This nanobody approaches an actinomycete acyl carrier protein, the small protein that carries growing acyl chains during fatty acid and polyketide synthesis. Each candidate below is built on the best design so far, called the reference. Every structure and every binding effect described here is a computer prediction, not a laboratory measurement. Both chains are numbered sequentially as shown.

Target, acyl carrier protein: MSTDVATAAETVRRIWTEVLGDAPGNGAGATFFESGGESITATRLVIRIEEELGAEIEVGDIFEEDPTLESLVRLVGARSGGSEVTP

Starting nanobody: EVQLVESGGGLVQPGGSLRLSCAASGRTSSVNYMGWFRQAPGQEREFVALISIRGGYTDYSDSAKGRFTISRDNAKNTVYLQMNSLKPEDTGVYFCAAFTLAGGPQMYWGQGTQVTVSS

Here is the predicted structure of the unmutated complex.
Amino acid sequence: MSTDVATAAETVRRIWTEVLGDAPGNGAGATFFESGGESITATRLVIRIEEELGAEIEVGDIFEEDPTLESLVRLVGARSGGSEVTP
Amino acid sequence: EVQLVESGGGLVQPGGSLRLSCAASGRTSSVNYMGWFRQAPGQEREFVALISIRGGYTDYSDSAKGRFTISRDNAKNTVYLQMNSLKPEDTGVYFCAAFTLAGGPQMYWGQGTQVTVSS
């Protein structure tokens, strides 16, 4: 799974950038809300992660955690083993 | 091109129930998820509930959990939002949304249906 984790990390980074626009600064650790996130973008983010990776991420996870990109990568990795295989 | 038509909004007393419907038409085969958002005056549009069209995935905002249920009738290309135990803070315009991953815009919106919980 470590190789799959690295692949998942790249996928999450791409999705984050597509949903929120440019990556947070120079990788300075801006959170979802600091990057301009809100309900619509959180929903799009969750949909893309579920669709591409099959991870059990909920919109509520985004609001409760207000993750940085790095912490979202970790959350997705933790949830990937607990859900159905990607459809 | 996906068109969404909401119905079922109205005026209800606190503690009451409403069922919203959203019928999708057009290129519905490209729709992967549907959901509900709401907007109170002076506020941003807020996530309420989400459902996948093929899997068993559903998701709810904290304010909706335990009170609202999203469901789908695949034969009718329709999703529903059953809203129970309504509160004044649930008042707003409820918008249906459809999410696509290919073949055009990522997202489509309905016109919205007003839900008013009397104060």

The nanobody sits on the target's helical surface around S39 to E51 and the nearby stretch from E56 to V59. Its center is greasy: L50 in CDR2 and F99 in CDR3 both contact the target's T43 and I47, and F99 also reaches R44. Framework residues F37 and W109, with M107 of CDR3, cover the target's I40. Around this lies an acidic rim. Y33 in CDR1 touches I47 and hydrogen-bonds to E51, while Y57 in CDR2 rests on E50 and hydrogen-bonds to the backbone of the target's I57. Binder K65 pairs with E58, but binder D59 also lies near E58, placing two negative charges close together.

## Candidate 1: position 50

The mutation is L to N at position 50, in CDR2. Predicted affinity decreases sharply, and the starting design remains the reference. L50 contacts the target's T43 and I47; with N50, the model finds no reliable placement for the nanobody. A likely reason is that a polar side chain is a poor substitute for a greasy one here.

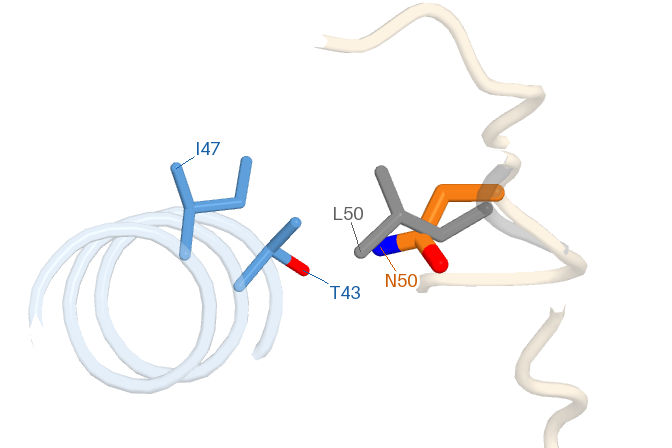
L50N laid onto the earlier design's pose, with the old side chain in gray, the new one in orange and target residues T43 and I47 in blue. In every panel, a dashed line is a polar contact in that particular model; a bond that most other predictions lack is treated as absent in the text.

## Candidate 2: position 99

This candidate carries F to A at position 99, in CDR3. The mutation is predicted to be strongly deleterious, so the reference stands. F99 lies against the target's T43, R44 and I47, and the A99 variant has no dependable pose. The small side chain probably leaves much of that contact unfilled.

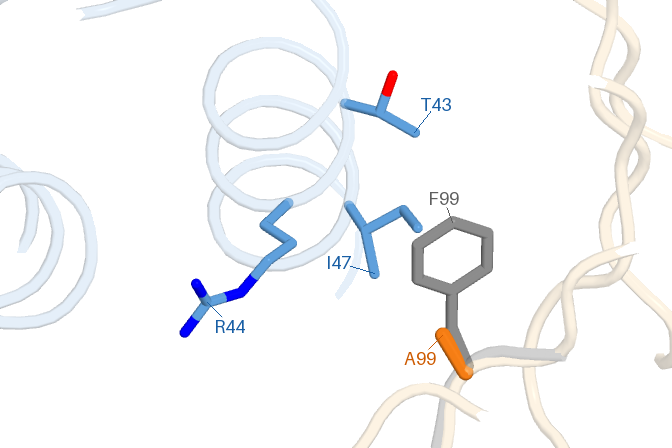
F99A laid onto the earlier design's pose, with target residues T43, R44 and I47.

## Candidate 3: positions 99 and 101

Two CDR3 mutations come together: F to V at position 99 and L to R at position 101. The pair is predicted to be strongly deleterious, and the reference does not change. Before, F99 covers T43, R44 and I47 while L101 touches E51; afterwards, neither contact can be placed with confidence. V99 is smaller than F, which may contribute, but the pair cannot show how much either mutation matters. The opposite charges of R101 and target E51 do not rescue the design.

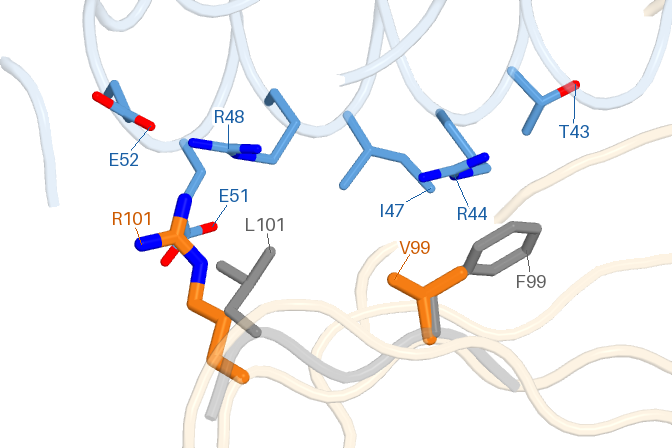
F99V and L101R laid onto the earlier design's pose, with target residues T43, R44, I47, R48, E51 and E52.

## Candidate 4: positions 33 and 101

Here Y to T at position 33, in CDR1, is combined with L to Y at position 101, in CDR3. Predicted affinity decreases greatly, leaving the reference in place. Y33 contacts I47 and hydrogen-bonds to E51, which L101 also touches; the variant yields no trustworthy arrangement. T33 has lost the aromatic ring, a plausible part of the problem, though the effect of Y101 is not isolated.

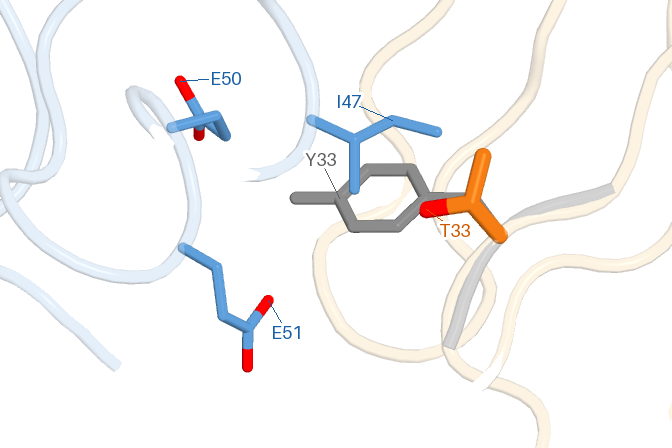
Y33T laid onto the earlier design's pose, with target residues I47, E50 and E51.

## Candidate 5: position 57

The mutation is Y to L at position 57, in CDR2. It is predicted to be highly deleterious, and the starting design is still the reference. Y57 rests on the target's E50 and its side chain hydrogen-bonds to the backbone of I57. L57 cannot form hydrogen bonds through its side chain, which may explain why no convincing pose emerges beside these acidic residues.

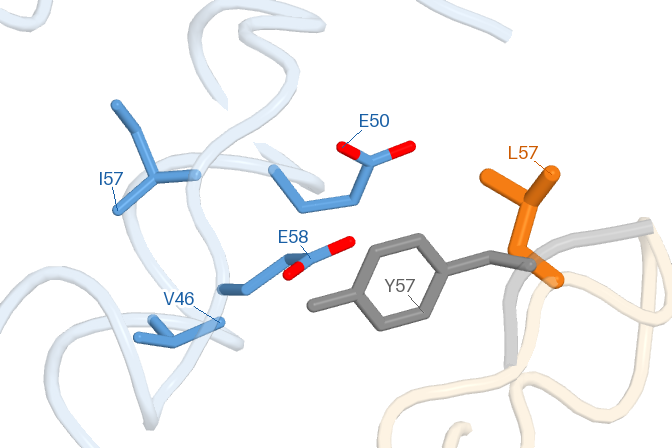
Y57L laid onto the earlier design's pose, with target residues V46, E50, I57 and E58.

## Candidate 6: positions 29 and 57

This candidate joins S to D at position 29, in CDR1, with Y to R at position 57. Predicted affinity increases, and both mutations are carried into the new reference. R57 gives up Y57's hydrogen bond to the target's I57 backbone but forms a salt bridge with E50 and touches E56. Elsewhere, R54 pairs with E51, L101 reaches I47 and P105 reaches R48. Positive charge facing an acidic patch is the likely benefit. Position 29 has no steady target contact before or after, and its own effect is not isolated.

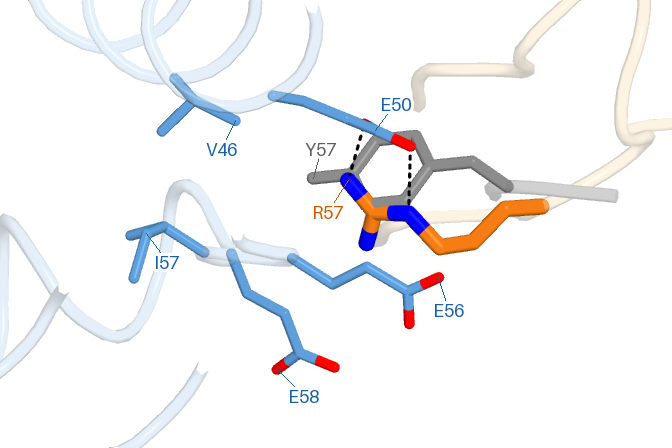
Y57R, with target residues V46, E50, E56, I57 and E58.

## Candidate 7: positions 50 and 57

Now L to F at position 50 accompanies R to S at position 57. The combination is predicted to be severely deleterious, so the reference keeps L50 and R57. Those residues contact T43 and I47, and E50 and E56, respectively; no credible pose is found for the variant. S57 lacks the positive charge that pairs with E50, a probable cost, but the share due to F50 remains unknown.

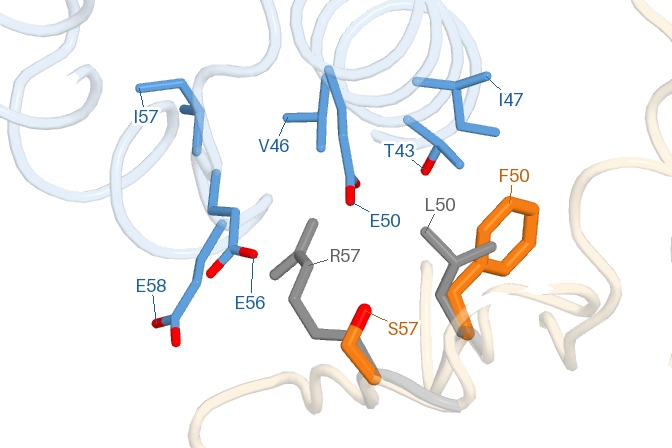
L50F and R57S laid onto the earlier design's pose, with target residues T43, V46, I47, E50, E56, I57 and E58.

## Candidate 8: position 33

The mutation is Y to D at position 33. Predicted affinity falls steeply, and the reference is retained. In this reference, Y33 touches I47, E50 and E51 and hydrogen-bonds to both acids. D33 leaves the model without a confident placement, presumably because it sets a negative charge against two others.

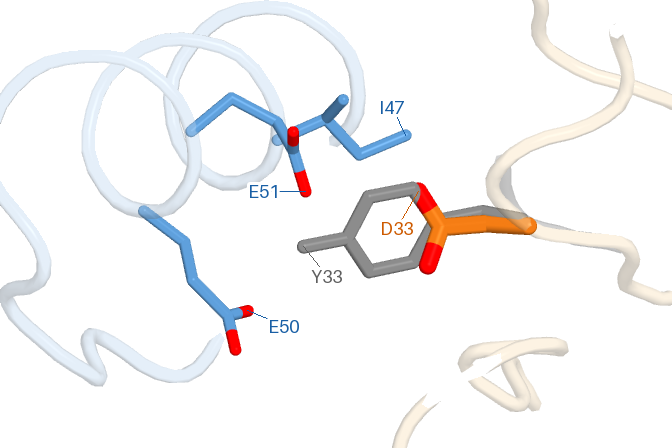
Y33D laid onto the earlier design's pose, with target residues I47, E50 and E51.

## Candidate 9: position 105

In CDR3, the mutation is P to L at position 105. It is predicted to be beneficial, and L105 joins the reference. P105 touches only the target's R48, whereas L105 spreads across R44, I47 and R48. The larger greasy side chain probably pays off through this wider contact, even though R54's salt bridge with E51 and L101's contact with I47 disappear.

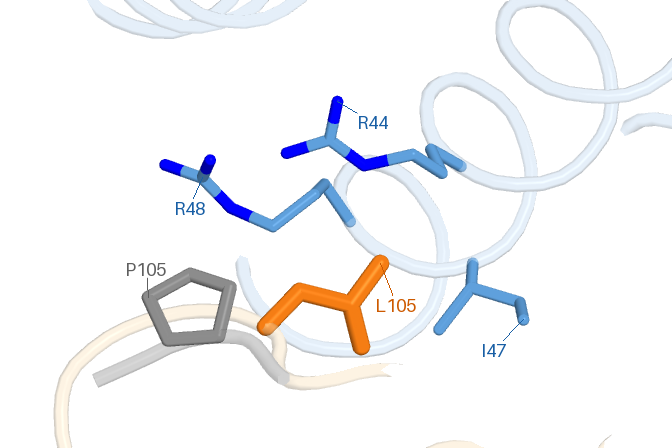
P105L, with target residues R44, I47 and R48.

## Candidate 10: positions 31 and 57

Two mutations are introduced: V to I at position 31, in CDR1, and R to W at position 57. Together they are predicted to be deleterious, and neither is kept. W57 still lies against E50 but has no salt bridge, while Y33 loses its hydrogen bond to E50 and binder D59 loses contact with the target's V59. The missing positive charge is a reasonable explanation. Position 31 makes no steady contact in either design.

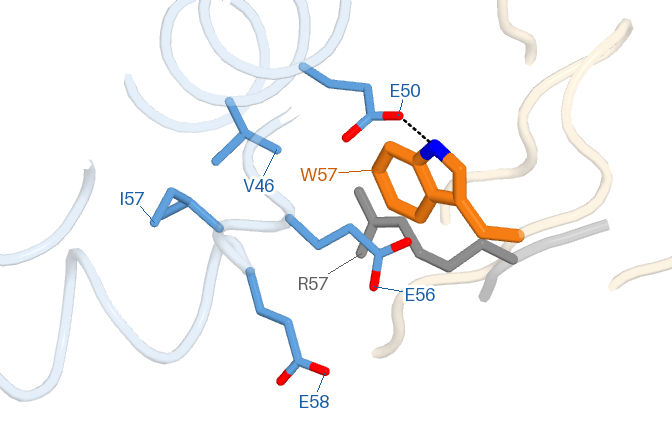
R57W, with target residues V46, E50, E56, I57 and E58.

## Candidate 11: position 57

This time R to W at position 57 stands alone. Predicted affinity again decreases, and R57 stays in the reference. W57 only grazes V46 and E56, with the salt bridge to E50 gone and Y33's hydrogen bond to E50 lost as well. The single mutation is therefore enough to cause a predicted loss, in keeping with a need for positive charge.

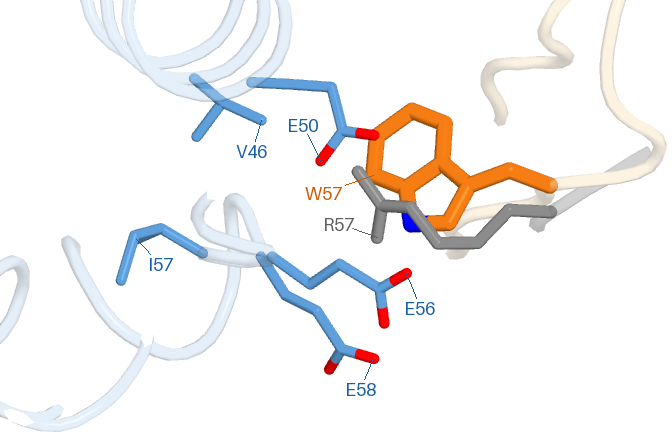
R57W, with target residues V46, E50, E56, I57 and E58.

## Candidate 12: positions 50 and 57

The paired mutations are L to W at position 50 and R to H at position 57. They are predicted to be strongly deleterious, so the reference is unaltered. H57 keeps a hydrogen bond to E50 and contact with E56, but W50 makes only marginal contact with T43, V46, I47, E50 and V59. The bulky W may fit poorly where L50 sat, although the two effects cannot be separated.

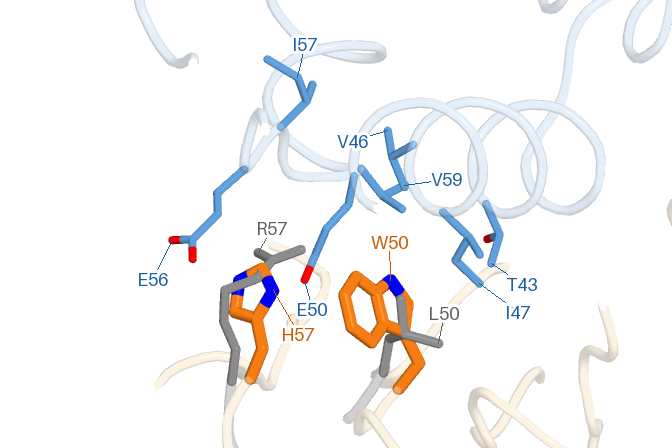
L50W and R57H, with target residues T43, V46, I47, E50, E56, I57 and V59.

## Candidate 13: positions 33 and 105

Y to N at position 33 is paired with L to V at position 105. Predicted affinity decreases, and both mutations are dropped. N33 retains contact with I47 but loses E50 and E51, including both hydrogen bonds; V105 retains R44 and R48 but loses I47. Smaller side chains at both sites may reduce coverage, without revealing which loss weighs more.

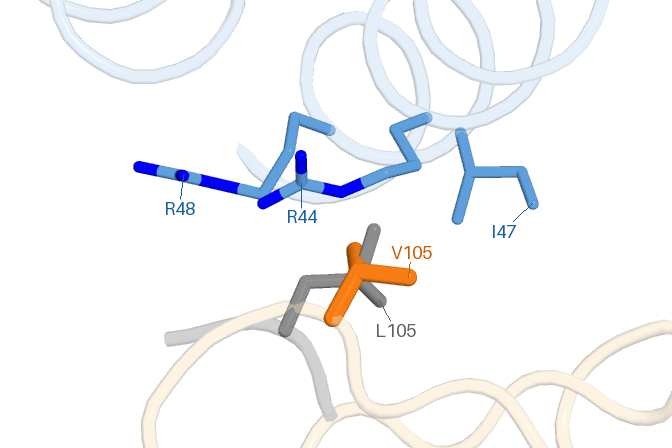
L105V, with target residues R44, I47 and R48.

## Candidate 14: position 59

The mutation is D to V at position 59, in CDR2. It is predicted to be essentially neutral, and the reference retains D59. V59 removes a negative charge near the target's E58, but also the side chain's hydrogen bond to the backbone of the target's V59. R54 now pairs with E51, and R57 with E58. Gains and losses may roughly cancel.

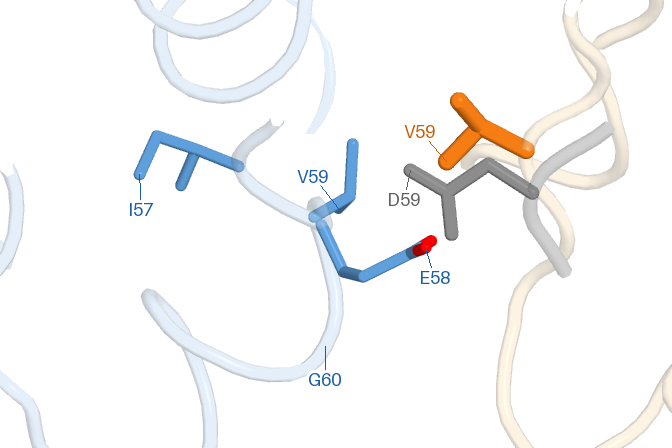
D59V, with target residues I57, E58, V59 and G60.

## Candidate 15: position 105

Here L to V at position 105 is tested alone. The change is predicted to be deleterious, and L105 remains in the reference. V105 still touches I47 and R48 but no longer R44. Its shorter side chain likely covers less of the surface.

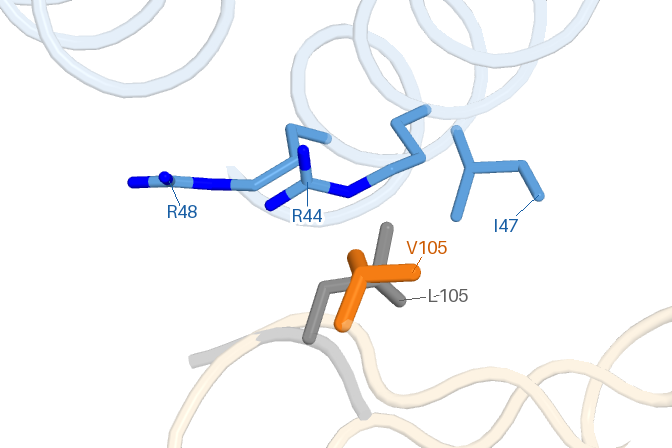
L105V, with target residues R44, I47 and R48.

## Candidate 16: position 57

The mutation is R to D at position 57. Predicted affinity drops heavily, and the reference is unchanged. D57 has no steady target contact, the whole pose shifts, and L105 loses I47. Replacing positive charge with negative beside E50 and E56 probably causes repulsion.

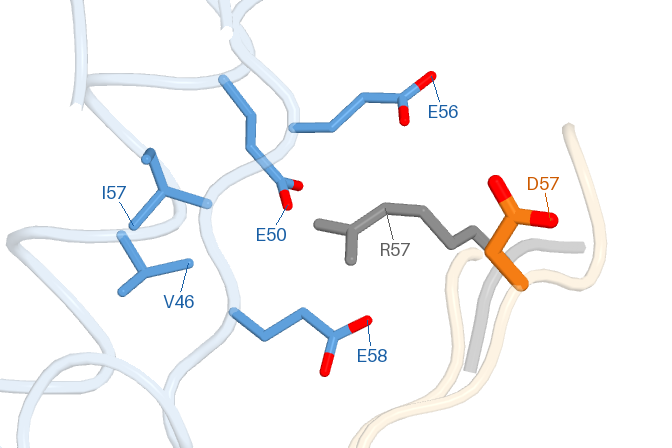
R57D, with target residues V46, E50, E56, I57 and E58.

## Candidate 17: position 33

At position 33, the mutation is Y to W. Predicted affinity increases, making the W33 design the new reference. W33 keeps contact with I47 and E50 and the hydrogen bond to E51, though not the one to E50. R57 also gains contact with E50 and a hydrogen bond to the backbone of the target's I57. A larger aromatic side chain that can still hydrogen-bond seems to suit this mixed site.

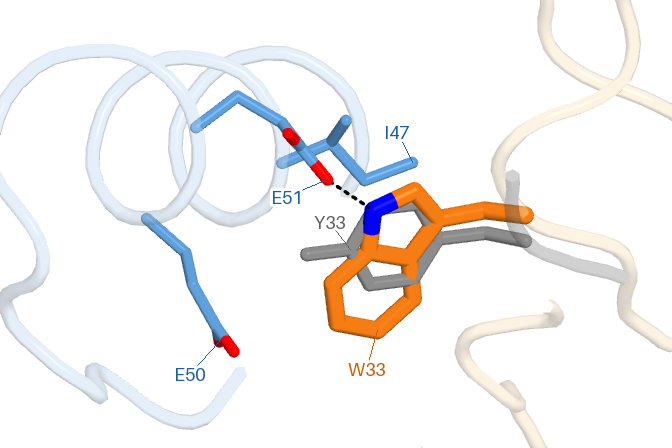
Y33W, with target residues I47, E50 and E51.

## Candidate 18: position 57

The candidate carries R to A at position 57. It is predicted to be deleterious, and the reference holds. R57's salt bridge with E50, contact with E56 and hydrogen bond to the I57 backbone all vanish, leaving A57 without steady contact. Loss of both charge and size is the simplest explanation.

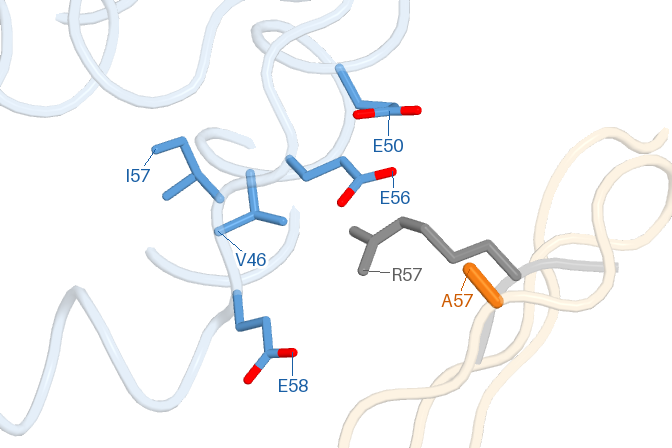
R57A, with target residues V46, E50, E56, I57 and E58.

## Candidate 19: position 59

The mutation is D to Y at position 59. Predicted affinity decreases, so D59 stays. Y59 touches V46, I57 and E58 and hydrogen-bonds to E50, but D59's hydrogen bond to the V59 backbone is gone. R57 pairs with E56 while losing its bond to the I57 backbone. The added contacts do not explain the poorer result.

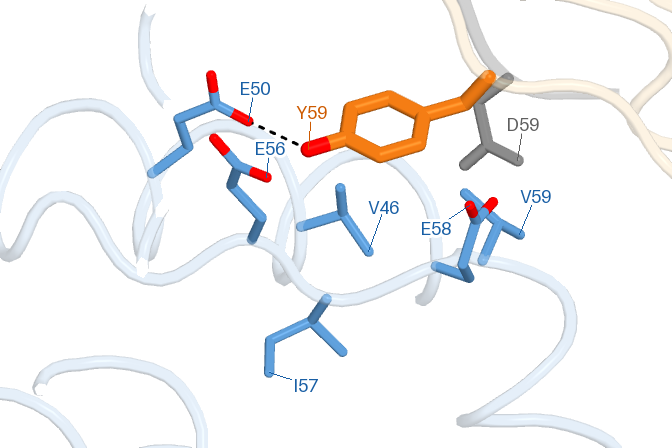
D59Y, with target residues V46, E50, E56, I57, E58 and V59.

## The final design and what this target wants

The best design is the W33 reference, which combines D29, W33, R57 and L105; its predicted affinity is far higher than that of the starting nanobody.

Final nanobody: EVQLVESGGGLVQPGGSLRLSCAASGRTDSVNWMGWFRQAPGQEREFVALISIRGGRTDYSDSAKGRFTISRDNAKNTVYLQMNSLKPEDTGVYFCAAFTLAGGLQMYWGQGTQVTVSS

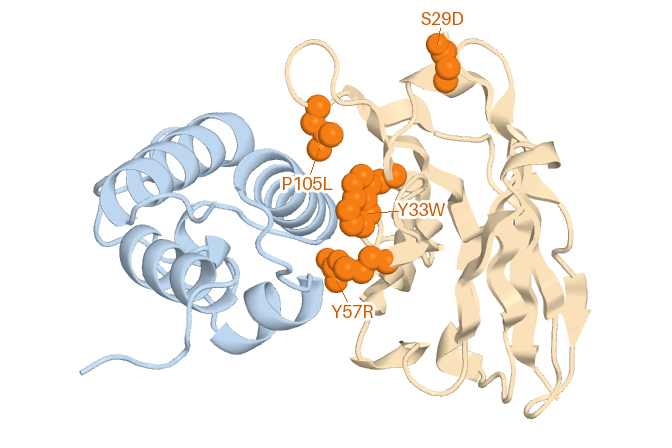
The whole final complex, with the target in pale blue, the binder in pale orange and the side chains that differ from the start as orange spheres.

The predictions favor a greasy center bordered by positive charge. At position 50, keep L against T43 and I47: N fails alone, while F and W fail only in pairs, so the case against them is less certain. At position 99, keep the large aromatic F; A fails alone, and V fails alongside another mutation.

Position 33 favors an aromatic side chain that can also hydrogen-bond, with W ahead of Y beside I47, E50 and E51. Avoid D there; T and N also do poorly, but only in pairs. Position 57 favors R, facing E50 and E56. W, A and especially D are worse, and L fails in place of the original Y. At position 105, L is favored over both P and V for covering R44, I47 and R48.

Position 59 is less clear: V is neutral and Y is worse, so extra contacts alone are not a reliable guide. The benefit of D29 remains unproven, because it arrives with R57. F37, F47, M107 and W109 also line the predicted interface, but they are never varied, so their importance is untested. Overall, the predictions favor filling the greasy center, placing positive charge by the acidic rim and keeping new negative charge away from it.